Designing an antibody Fv against a DNA ligase D 3'-phosphoesterase domain

The target is a DNA ligase D 3'-phosphoesterase domain-containing protein from Acidobacteriaceae.

Target sequence: MEAEPRRHVFRERAYAMKKHDATRLHYDLRLEWNGVLLSWALPVGPSCYAGVYREAIEMEDHRLAYLLFEGVHETGPIMRWDCGTWEPHPESDDAAGSLSRGILRFTLRGEKLKGSWTLTRTNARTSTSKPIWMLCKDRDAFAESRPGKCILEEQPNSITKKTMVQIVQAWTSPRDKHERQTKLFDM

Starting Fv, numbered sequentially along each chain: VH: EVQLVESGGGLVQPGGSLRLSCAASGYTFSSQVMHWVRQAPGKGLEWVGMIFVFNGNTRFNPNFKDRFTISADTSKNTAYLQMNSLRAEDTAVYYCATEDTRTFGFDYWGQGTLVTVSS VL: DIQMTQSPSSLSASVGDRVTITCKSSQSLYFSEHSVNFLAWYQQKPGKAPKLLIYWASKLQSGVPSRFSGSGSGTDFTLTISSLQPEDFATYYCQQVLADPLTFGQGTKVEIK

A model of the two together, with the target as the first chain:
Amino acid sequence: MEAEPRRHVFRERAYAMKKHDATRLHYDLRLEWNGVLLSWALPVGPSCYAGVYREAIEMEDHRLAYLLFEGVHETGPIMRWDCGTWEPHPESDDAAGSLSRGILRFTLRGEKLKGSWTLTRTNARTSTSKPIWMLCKDRDAFAESRPGKCILEEQPNSITKKTMVQIVQAWTSPRDKHERQTKLFDM
Amino acid sequence: EVQLVESGGGLVQPGGSLRLSCAASGYTFSSQVMHWVRQAPGKGLEWVGMIFVFNGNTRFNPNFKDRFTISADTSKNTAYLQMNSLRAEDTAVYYCATEDTRTFGFDYWGQGTLVTVSS
Amino acid sequence: DIQMTQSPSSLSASVGDRVTITCKSSQSLYFSEHSVNFLAWYQQKPGKAPKLLIYWASKLQSGVPSRFSGSGSGTDFTLTISSLQPEDFATYYCQQVLADPLTFGQGTKVEIK
């Protein structure tokens, strides 16, 4: 069941999509690059239809440890909705340069999201001066073409098969309370 | 229960090499982050680096990047710190620790293993 | 890199005293996406591993006595022990967990008067 990295050279980089039930439900895209997570907030979330553009608000880079976070912050619960690996296309192999140029093309190998995607920066900014990009699914074998399908509704739960309610419940019963944490600290 | 046990410390000559082990139990090793932290005698704590066990990616304090490497063996539930080109200033107790994925606090620590670099 | 500076470097106190330790970061530790400050506090007794006391600047780790509290935001943080007990004589460290490389303060030694 446990899979080890299959390569000596780490060409595969970590990818996560978070679902955050804040004041407004949104999704967060995390792409590992040079030891940080490149990050965008998606107010509506991703679409698997080719040619559909979804807003992606550029956020501060995150520590890699954020890949694993699932729980409750003061702004609301967060789930790990999708995870896997990502790879830039050859023209985007330098992600820092691609971010500067405002276009990043990449492949996702997620549990839910797959295939080729493009992020394109616009000239627009939020009221707090964060750059606004557009996320688009590229046309390939993983693009959805049939009307009425929404992966966000069809597969709403975490990669760990939990609902948002279950994530909140697990937060109020952290593993530390069940594992006699006090005894370990007193050693 | 979560347990971390370091081993492999000892006396080594300057320029030598040493591999430390951190044996982990009581949690799913392959899904977590393992850290190494050191403390020179009478001094404070210094973060050495970390490994994401699930994909093998590492991050280092820049002071150590060229001399130290971190690896893990999921079949043995063990993380390793390989230290090369050791110097007297590397004399320290070396700890392994887990990071709580919810809070980012280092919630479990091993007992530490002493490395002494001396002629 | 984010530098962490603690003060004082040491202090002497009696059982029952209120003790305050400060920690200053070279950059804000406030993370607006989650509305938290990524600062932790640790206690370390001689010959022992550190023990986590406080996370997110102000939240008490499970099993830690309520006489410990943390406060502050941005760059300025405080650990308070409301009534010092004999087992609280130790060295205390702050740590930022906002950005790699992770960094600790230099430590504050709390000694019996």

Every structure and binding effect described here is computed rather than measured.

Round 1 swaps VH F to W at position 104 and VL L to V at position 102. The starting Fv has no reliable pose, so their contacts are unknown. With these swaps installed, it is predicted to be an inferior binder. The variant also lacks a pose, leaving the loss unexplained.

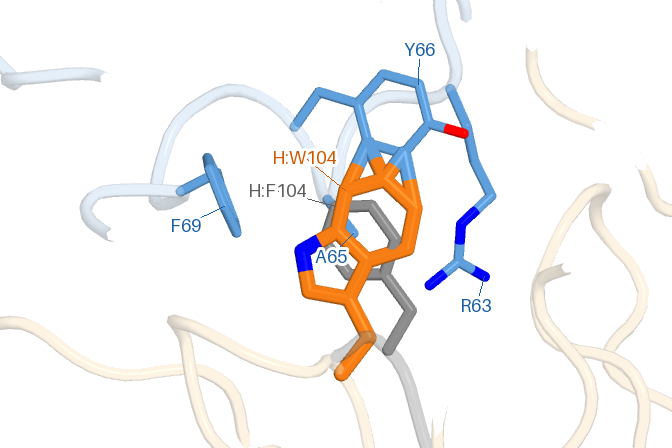
VH F to W at position 104 near target R63, A65, Y66 and F69, with the old side chain gray, the new one orange and the target blue. The close-ups each come from a single predicted structure, whose polar contacts are dashed; the text follows the consensus of the predictions, so the two can differ.

Round 2 swaps VH D to Y at position 107 and VL H to Q at position 34, again without known contacts. The predicted effect on binding is unfavorable. No dependable pose emerges, and the start remains the best design so far.

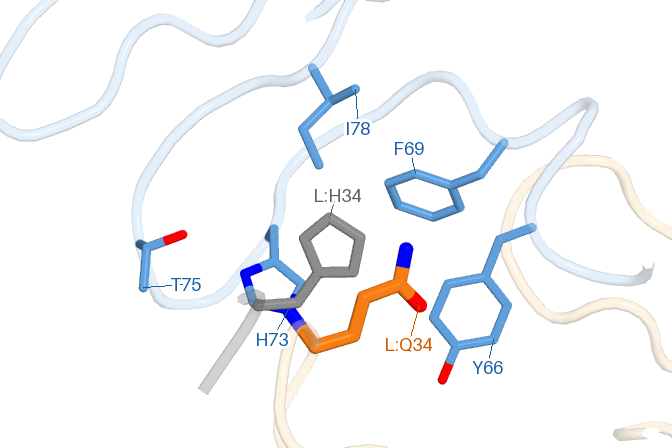
VL H to Q at position 34 near target F69, H73 and I78.

Round 3 swaps VL H to F at position 34, in the still unplaced CDR-L1. This strengthens predicted binding and is kept. The Fv now docks confidently, with VL F34 against target F69, H73 and I78 and its backbone hydrogen-bonded to that of target E74. A nonpolar ring probably anchors the loop on this patch better than histidine does.

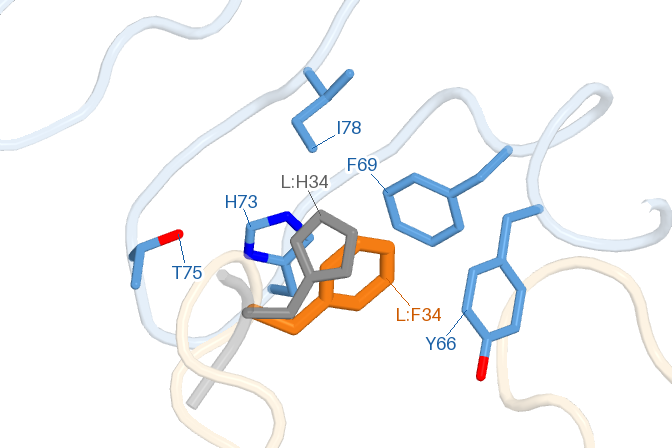
VL H to F at position 34 near target F69, H73 and I78.

Round 4 swaps VH F to L at position 104, VL F to D at position 34 and VL S to D at position 62. VH F104 rests on target A65, Y66 and F69, VL F34 holds its new patch, and VL S62 grazes target P174 and R175. The variant is predicted to fall far short of the best design so far. Its pose becomes uncertain, plausibly because two packing rings are gone.

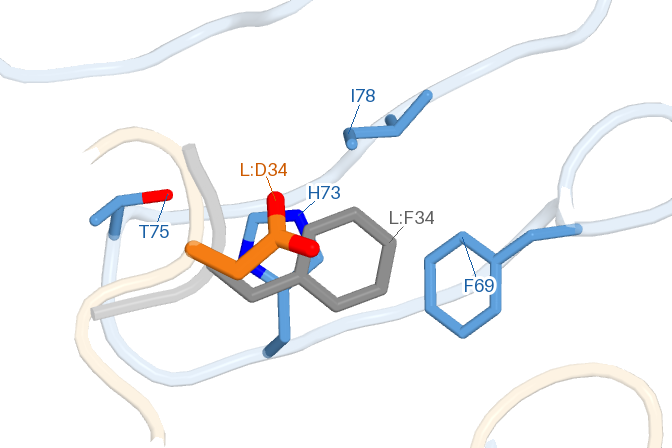
VL F to D at position 34, overlaid on the earlier pose, near target F69, H73 and I78.

Round 5 isolates VL F to D at position 34, replacing the ring that meets target F69, H73 and I78. The Fv becomes a much weaker binder in the prediction. This swap alone undoes the pose, probably because a small charged group suits that surface poorly.

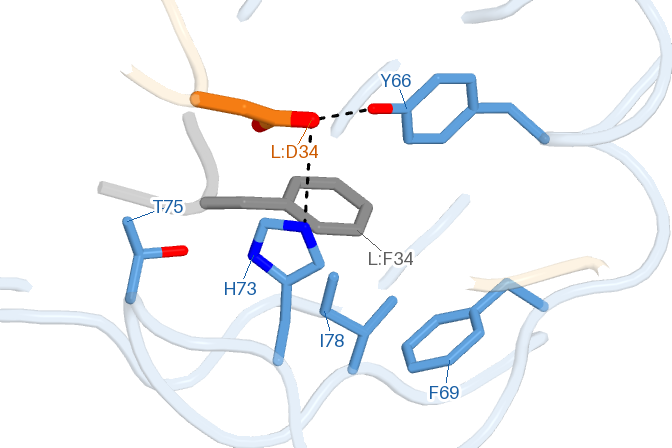
VL F to D at position 34 near target Y66, F69, H73 and I78.

Round 6 swaps VH F to D at position 52, where CDR-H2 lies against target L64, L67 and L68. The computed verdict is strongly destabilizing for binding. No clear pose survives, likely because leucines cannot compensate a carboxylate for losing its water.

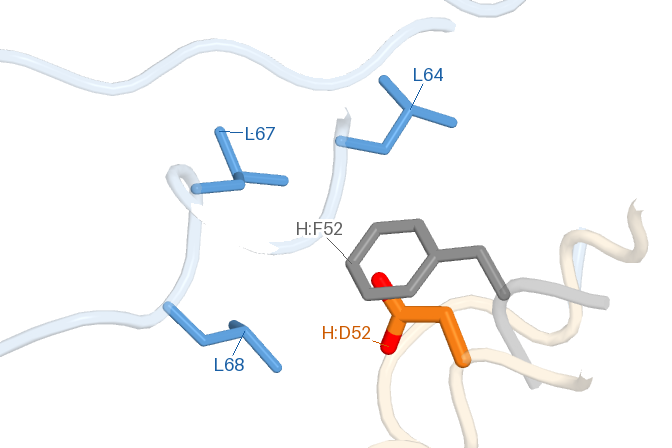
VH F to D at position 52 near target L64, L67 and L68.

Round 7 swaps VL E to D at position 33 and VL F to G at position 34. Beside the anchoring ring, VL E33 forms a salt bridge with target R30 and hydrogen bonds with target H62 and T75, though it lies near the like-charged target D28. With both installed, the Fv is expected to prove a far inferior binder. It has no settled pose. Losing the ring may suffice, though a shorter acid could also miss its partners.

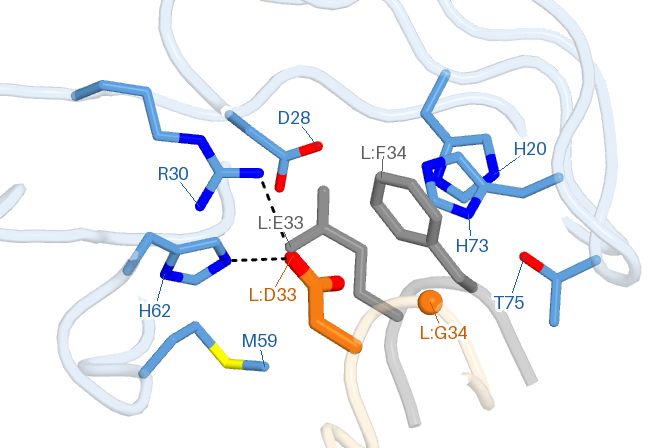
VL E to D at position 33 and F to G at position 34 near target R30, H62 and H73.

Round 8 swaps VL F to T at position 34, on the target F69 patch, and VL Y to T at position 55, a framework site without lasting target contact. The modelled effect is highly unfavorable. Docking is again uncertain, perhaps because threonine is too small to replace the ring.

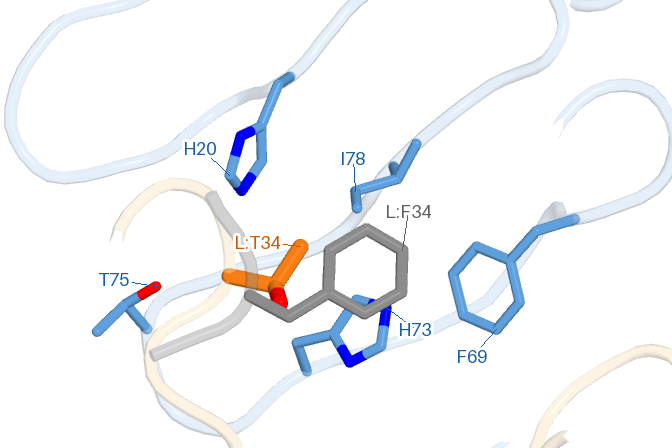
VL F to T at position 34 near target F69, H73 and I78.

Round 9 makes three VH swaps: S to D at position 31, N to S at position 57 and T to S at position 101. VH S31 touches target L184 and hydrogen-bonds to its backbone, VH N57 bonds to target E32, and VH T101 touches target L68. Together they greatly strengthen predicted binding and are carried forward. VH D31 now lies against target K183, both serines keep their predecessors' partners, and VL L98 gains a backbone hydrogen bond to target Y66. An acid beside lysine may help, but no swap can be credited separately.

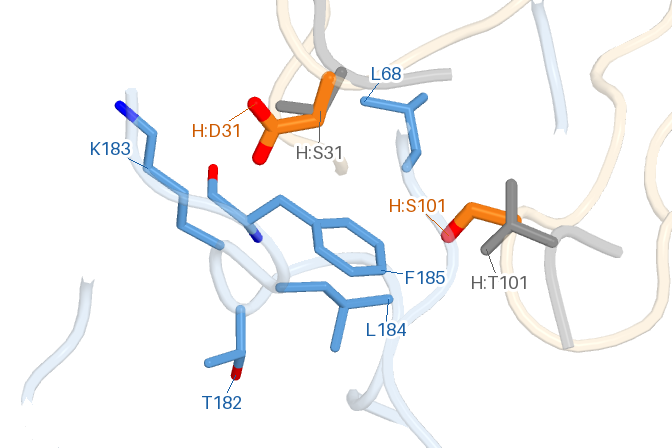
VH S to D at position 31 and T to S at position 101 near target L68, K183 and L184.

Round 10 swaps VH E to Y at position 99 and VL F to Q at position 34. The glutamate pairs with target R63, and the ring still meets target F69, H73 and I78. This variant is predicted to underperform the best design so far by a wide margin. It cannot be placed reliably, probably because a salt bridge and an anchor vanish together.

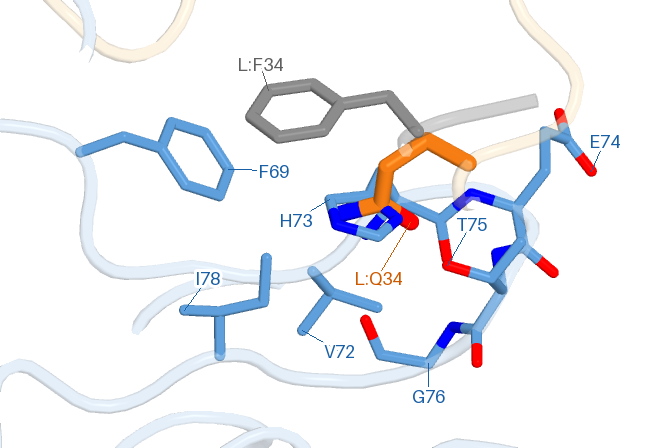
VL F to Q at position 34, overlaid on the earlier pose, near target F69, H73 and I78.

Round 11 swaps VH D to S at position 107, the salt-bridge partner of target R180. Predicted binding becomes neither appreciably tighter nor weaker, and the aspartate stays. Serine finds no steady partner, the pose shifts, and VH D100 loses its bridge to target R175. Repulsion between VH R102 and target R175 also disappears, which may offset the losses.

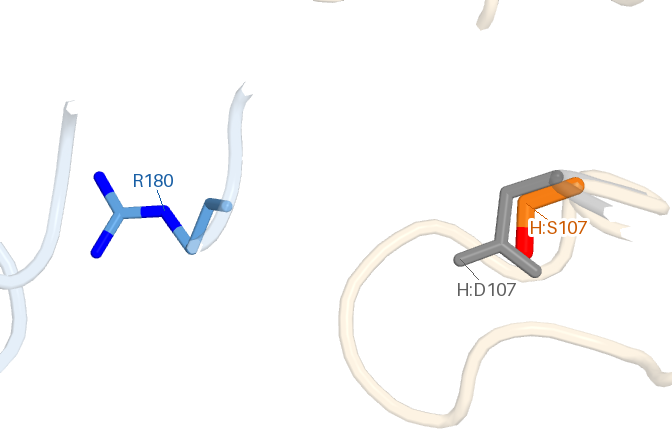
VH D to S at position 107 near target R180.

Round 12 swaps VH S to F at position 57, VH R to W at position 102 and VL F to Y at position 34. VH S57 bonds to target E32, VH R102 touches target W171 and R175 and pairs with target E179, and VL F34 occupies its usual patch. The set is computed to destabilize binding. In a shifted pose, VH F57 meets target N34, G35 and L64, VH W102 reaches target F69 and H73, and VL Y34 hydrogen-bonds to target H62 and Y66. The new contacts apparently do not repay those lost, though no single swap can be blamed.

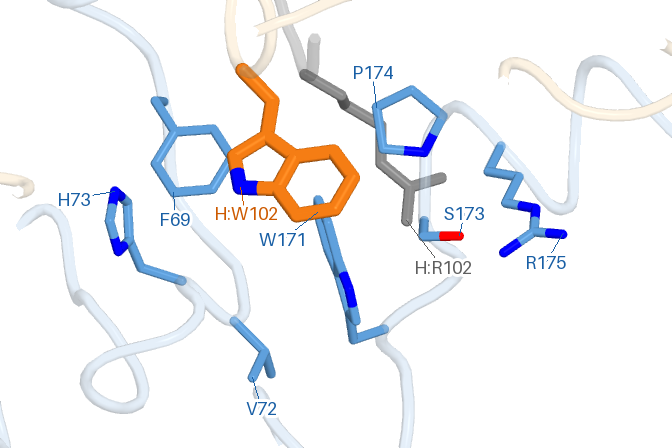
VH R to W at position 102 near target F69, H73, S173 and P174.

Round 13 swaps VH S to P at position 101 and VL F to Y at position 38, which touch target L68 and Y66 respectively. With these installed, the Fv is predicted to be a superior binder, and both are kept. The pose moves: VH P101 and R102 settle on target F69, VH F54 on target L68 and VH E99 on target A65, while VL Y38 has no stable contact. Proline may shape CDR-H3 to fit this target helix, though it is not tested alone.

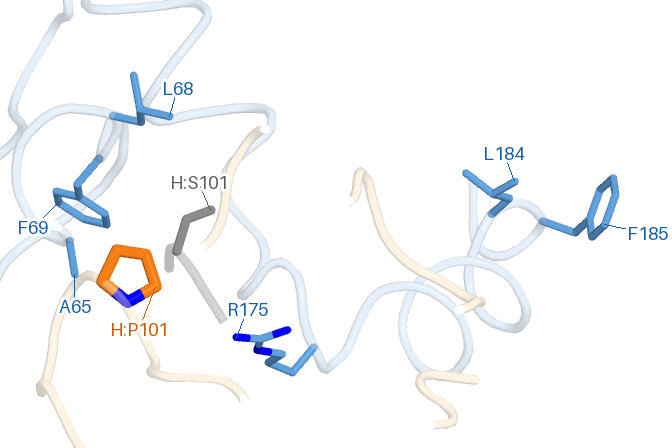
VH S to P at position 101 near target A65, L68 and F69.

Round 14 swaps VH N to W at position 55 and VH R to N at position 102. VH N55 hydrogen-bonds to target E32 and the target E12 backbone, while VH R102 lies along target F69 and H73. The predicted effect is strongly unfavorable. VH W55 meets target A14 and L67, and VH N102 touches target F69 and bonds to target H73, but the Fv shifts and VL W56 leaves target H73. Tryptophan's bulk and the lost hydrogen bonds may both contribute.

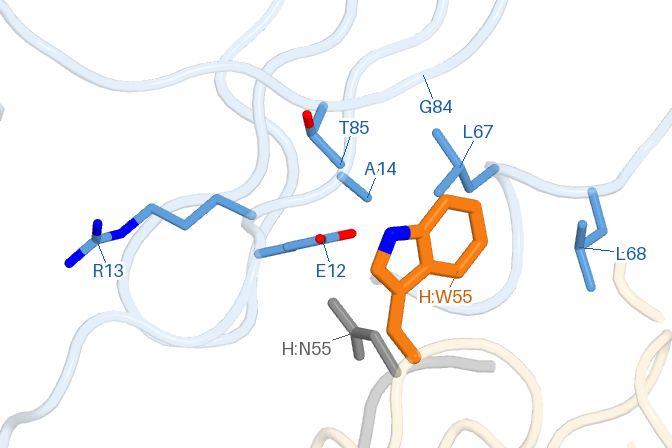
VH N to W at position 55 near target E12, A14 and L67.

Round 15 swaps VH F to L at position 52 and VH F to Y at position 54. The first ring covers target L64, L67 and L68, and the second only target L68. The pair strengthens modelled binding and is retained. After a shift, VH L52 merely brushes target L64 and L67, while VH Y54 spans target L67 and L68. Tyrosine seems to take over some packing while leucine keeps the site nonpolar, although the contacts do not clearly explain the gain.

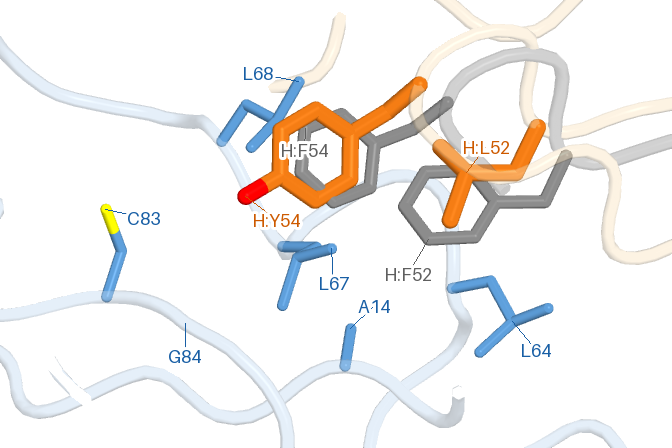
VH F to L at position 52 and F to Y at position 54 near target L64, L67 and L68.

Round 16 swaps VH N to K at position 55, VL F to I at position 31 and VL E to Q at position 33. VH N55 bonds to target E32, VL F31 rests on target E60 and H62, and VL E33 pairs with target R30 close to target D28 and E60. The variant is expected to perform far below the best design so far. VH K55 gains a salt bridge to target E32 as VH S57 loses its bond there, VL I31 touches only target E60, and VL Q33 hydrogen-bonds to target D28, R30 and H62. Losing the ring and the bridge to target R30 may outweigh these gains in the shifted pose.

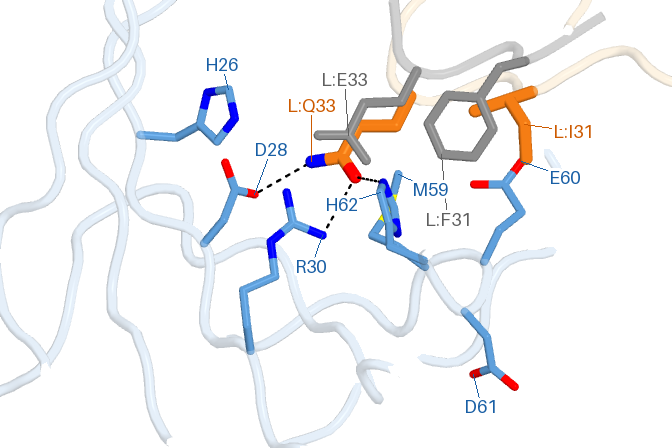
VL F to I at position 31 and E to Q at position 33 near target D28, R30, E60 and H62.

Round 17 swaps VH S to L at position 57, which bonds to target E32, and VH R to K at position 102, which contacts target F69 and H73. Once both are introduced, predicted binding is about as tight as before, and neither is kept. VH L57 leans on target E32 and L64, while VH K102 keeps the packing and adds a salt bridge to target E74 and a bond to the target V72 backbone. Lost hydrogen bonds from VH positions 55 and 57 to target E32 may cancel the benefit.

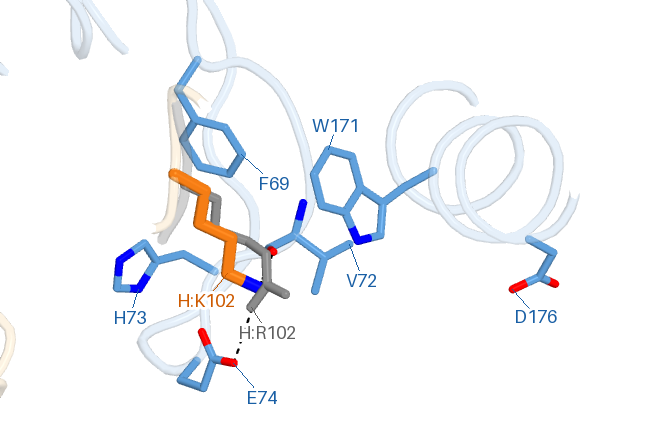
VH R to K at position 102 near target F69, V72, H73 and E74.

The best design overall comes from round 15 and is predicted to bind far better than the start. It differs by VH D31, L52, Y54, S57 and P101, and VL F34 and Y38.

Final sequence: VH: EVQLVESGGGLVQPGGSLRLSCAASGYTFSDQVMHWVRQAPGKGLEWVGMILVYNGSTRFNPNFKDRFTISADTSKNTAYLQMNSLRAEDTAVYYCATEDPRTFGFDYWGQGTLVTVSS VL: DIQMTQSPSSLSASVGDRVTITCKSSQSLYFSEFSVNYLAWYQQKPGKAPKLLIYWASKLQSGVPSRFSGSGSGTDFTLTISSLQPEDFATYYCQQVLADPLTFGQGTKVEIK

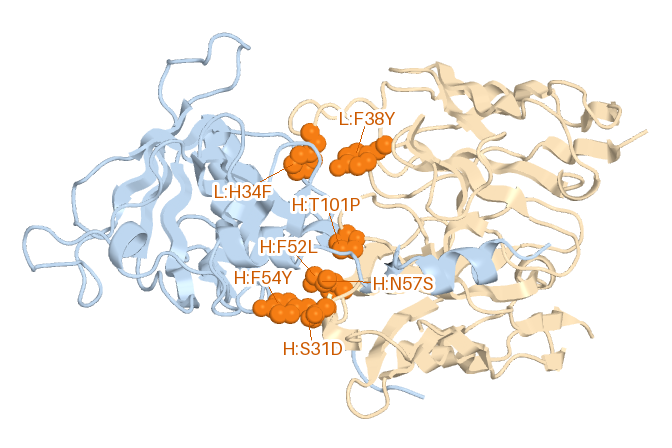
The final complex, with the target pale blue, the binder pale orange and side chains that differ from the start as orange spheres.

The predictions favor nonpolar coverage of the target surface from H62 to H73. The clearest preference is phenylalanine at VL position 34, which ends up against target H62, Y66 and H73. VH M50, Y54, P101, R102 and F104 extend the packing across target L64 to F69, and VH position 52 accepts phenylalanine or, alongside VH Y54, leucine.

Around this core, the favored designs keep acids at VH E99 and VL D100 for target R63, VL E33 for target R30, a ring at VL F31, and small hydrogen-bonding residues at VH positions 55 and 57 for target E32. Those preferences rest on contacts and combined swaps, while the bridge to target R180 appears dispensable. The predictions disfavor aspartate at VL position 34 or VH position 52 and, less certainly, other small or polar residues at VL position 34 and large ones at VH position 55.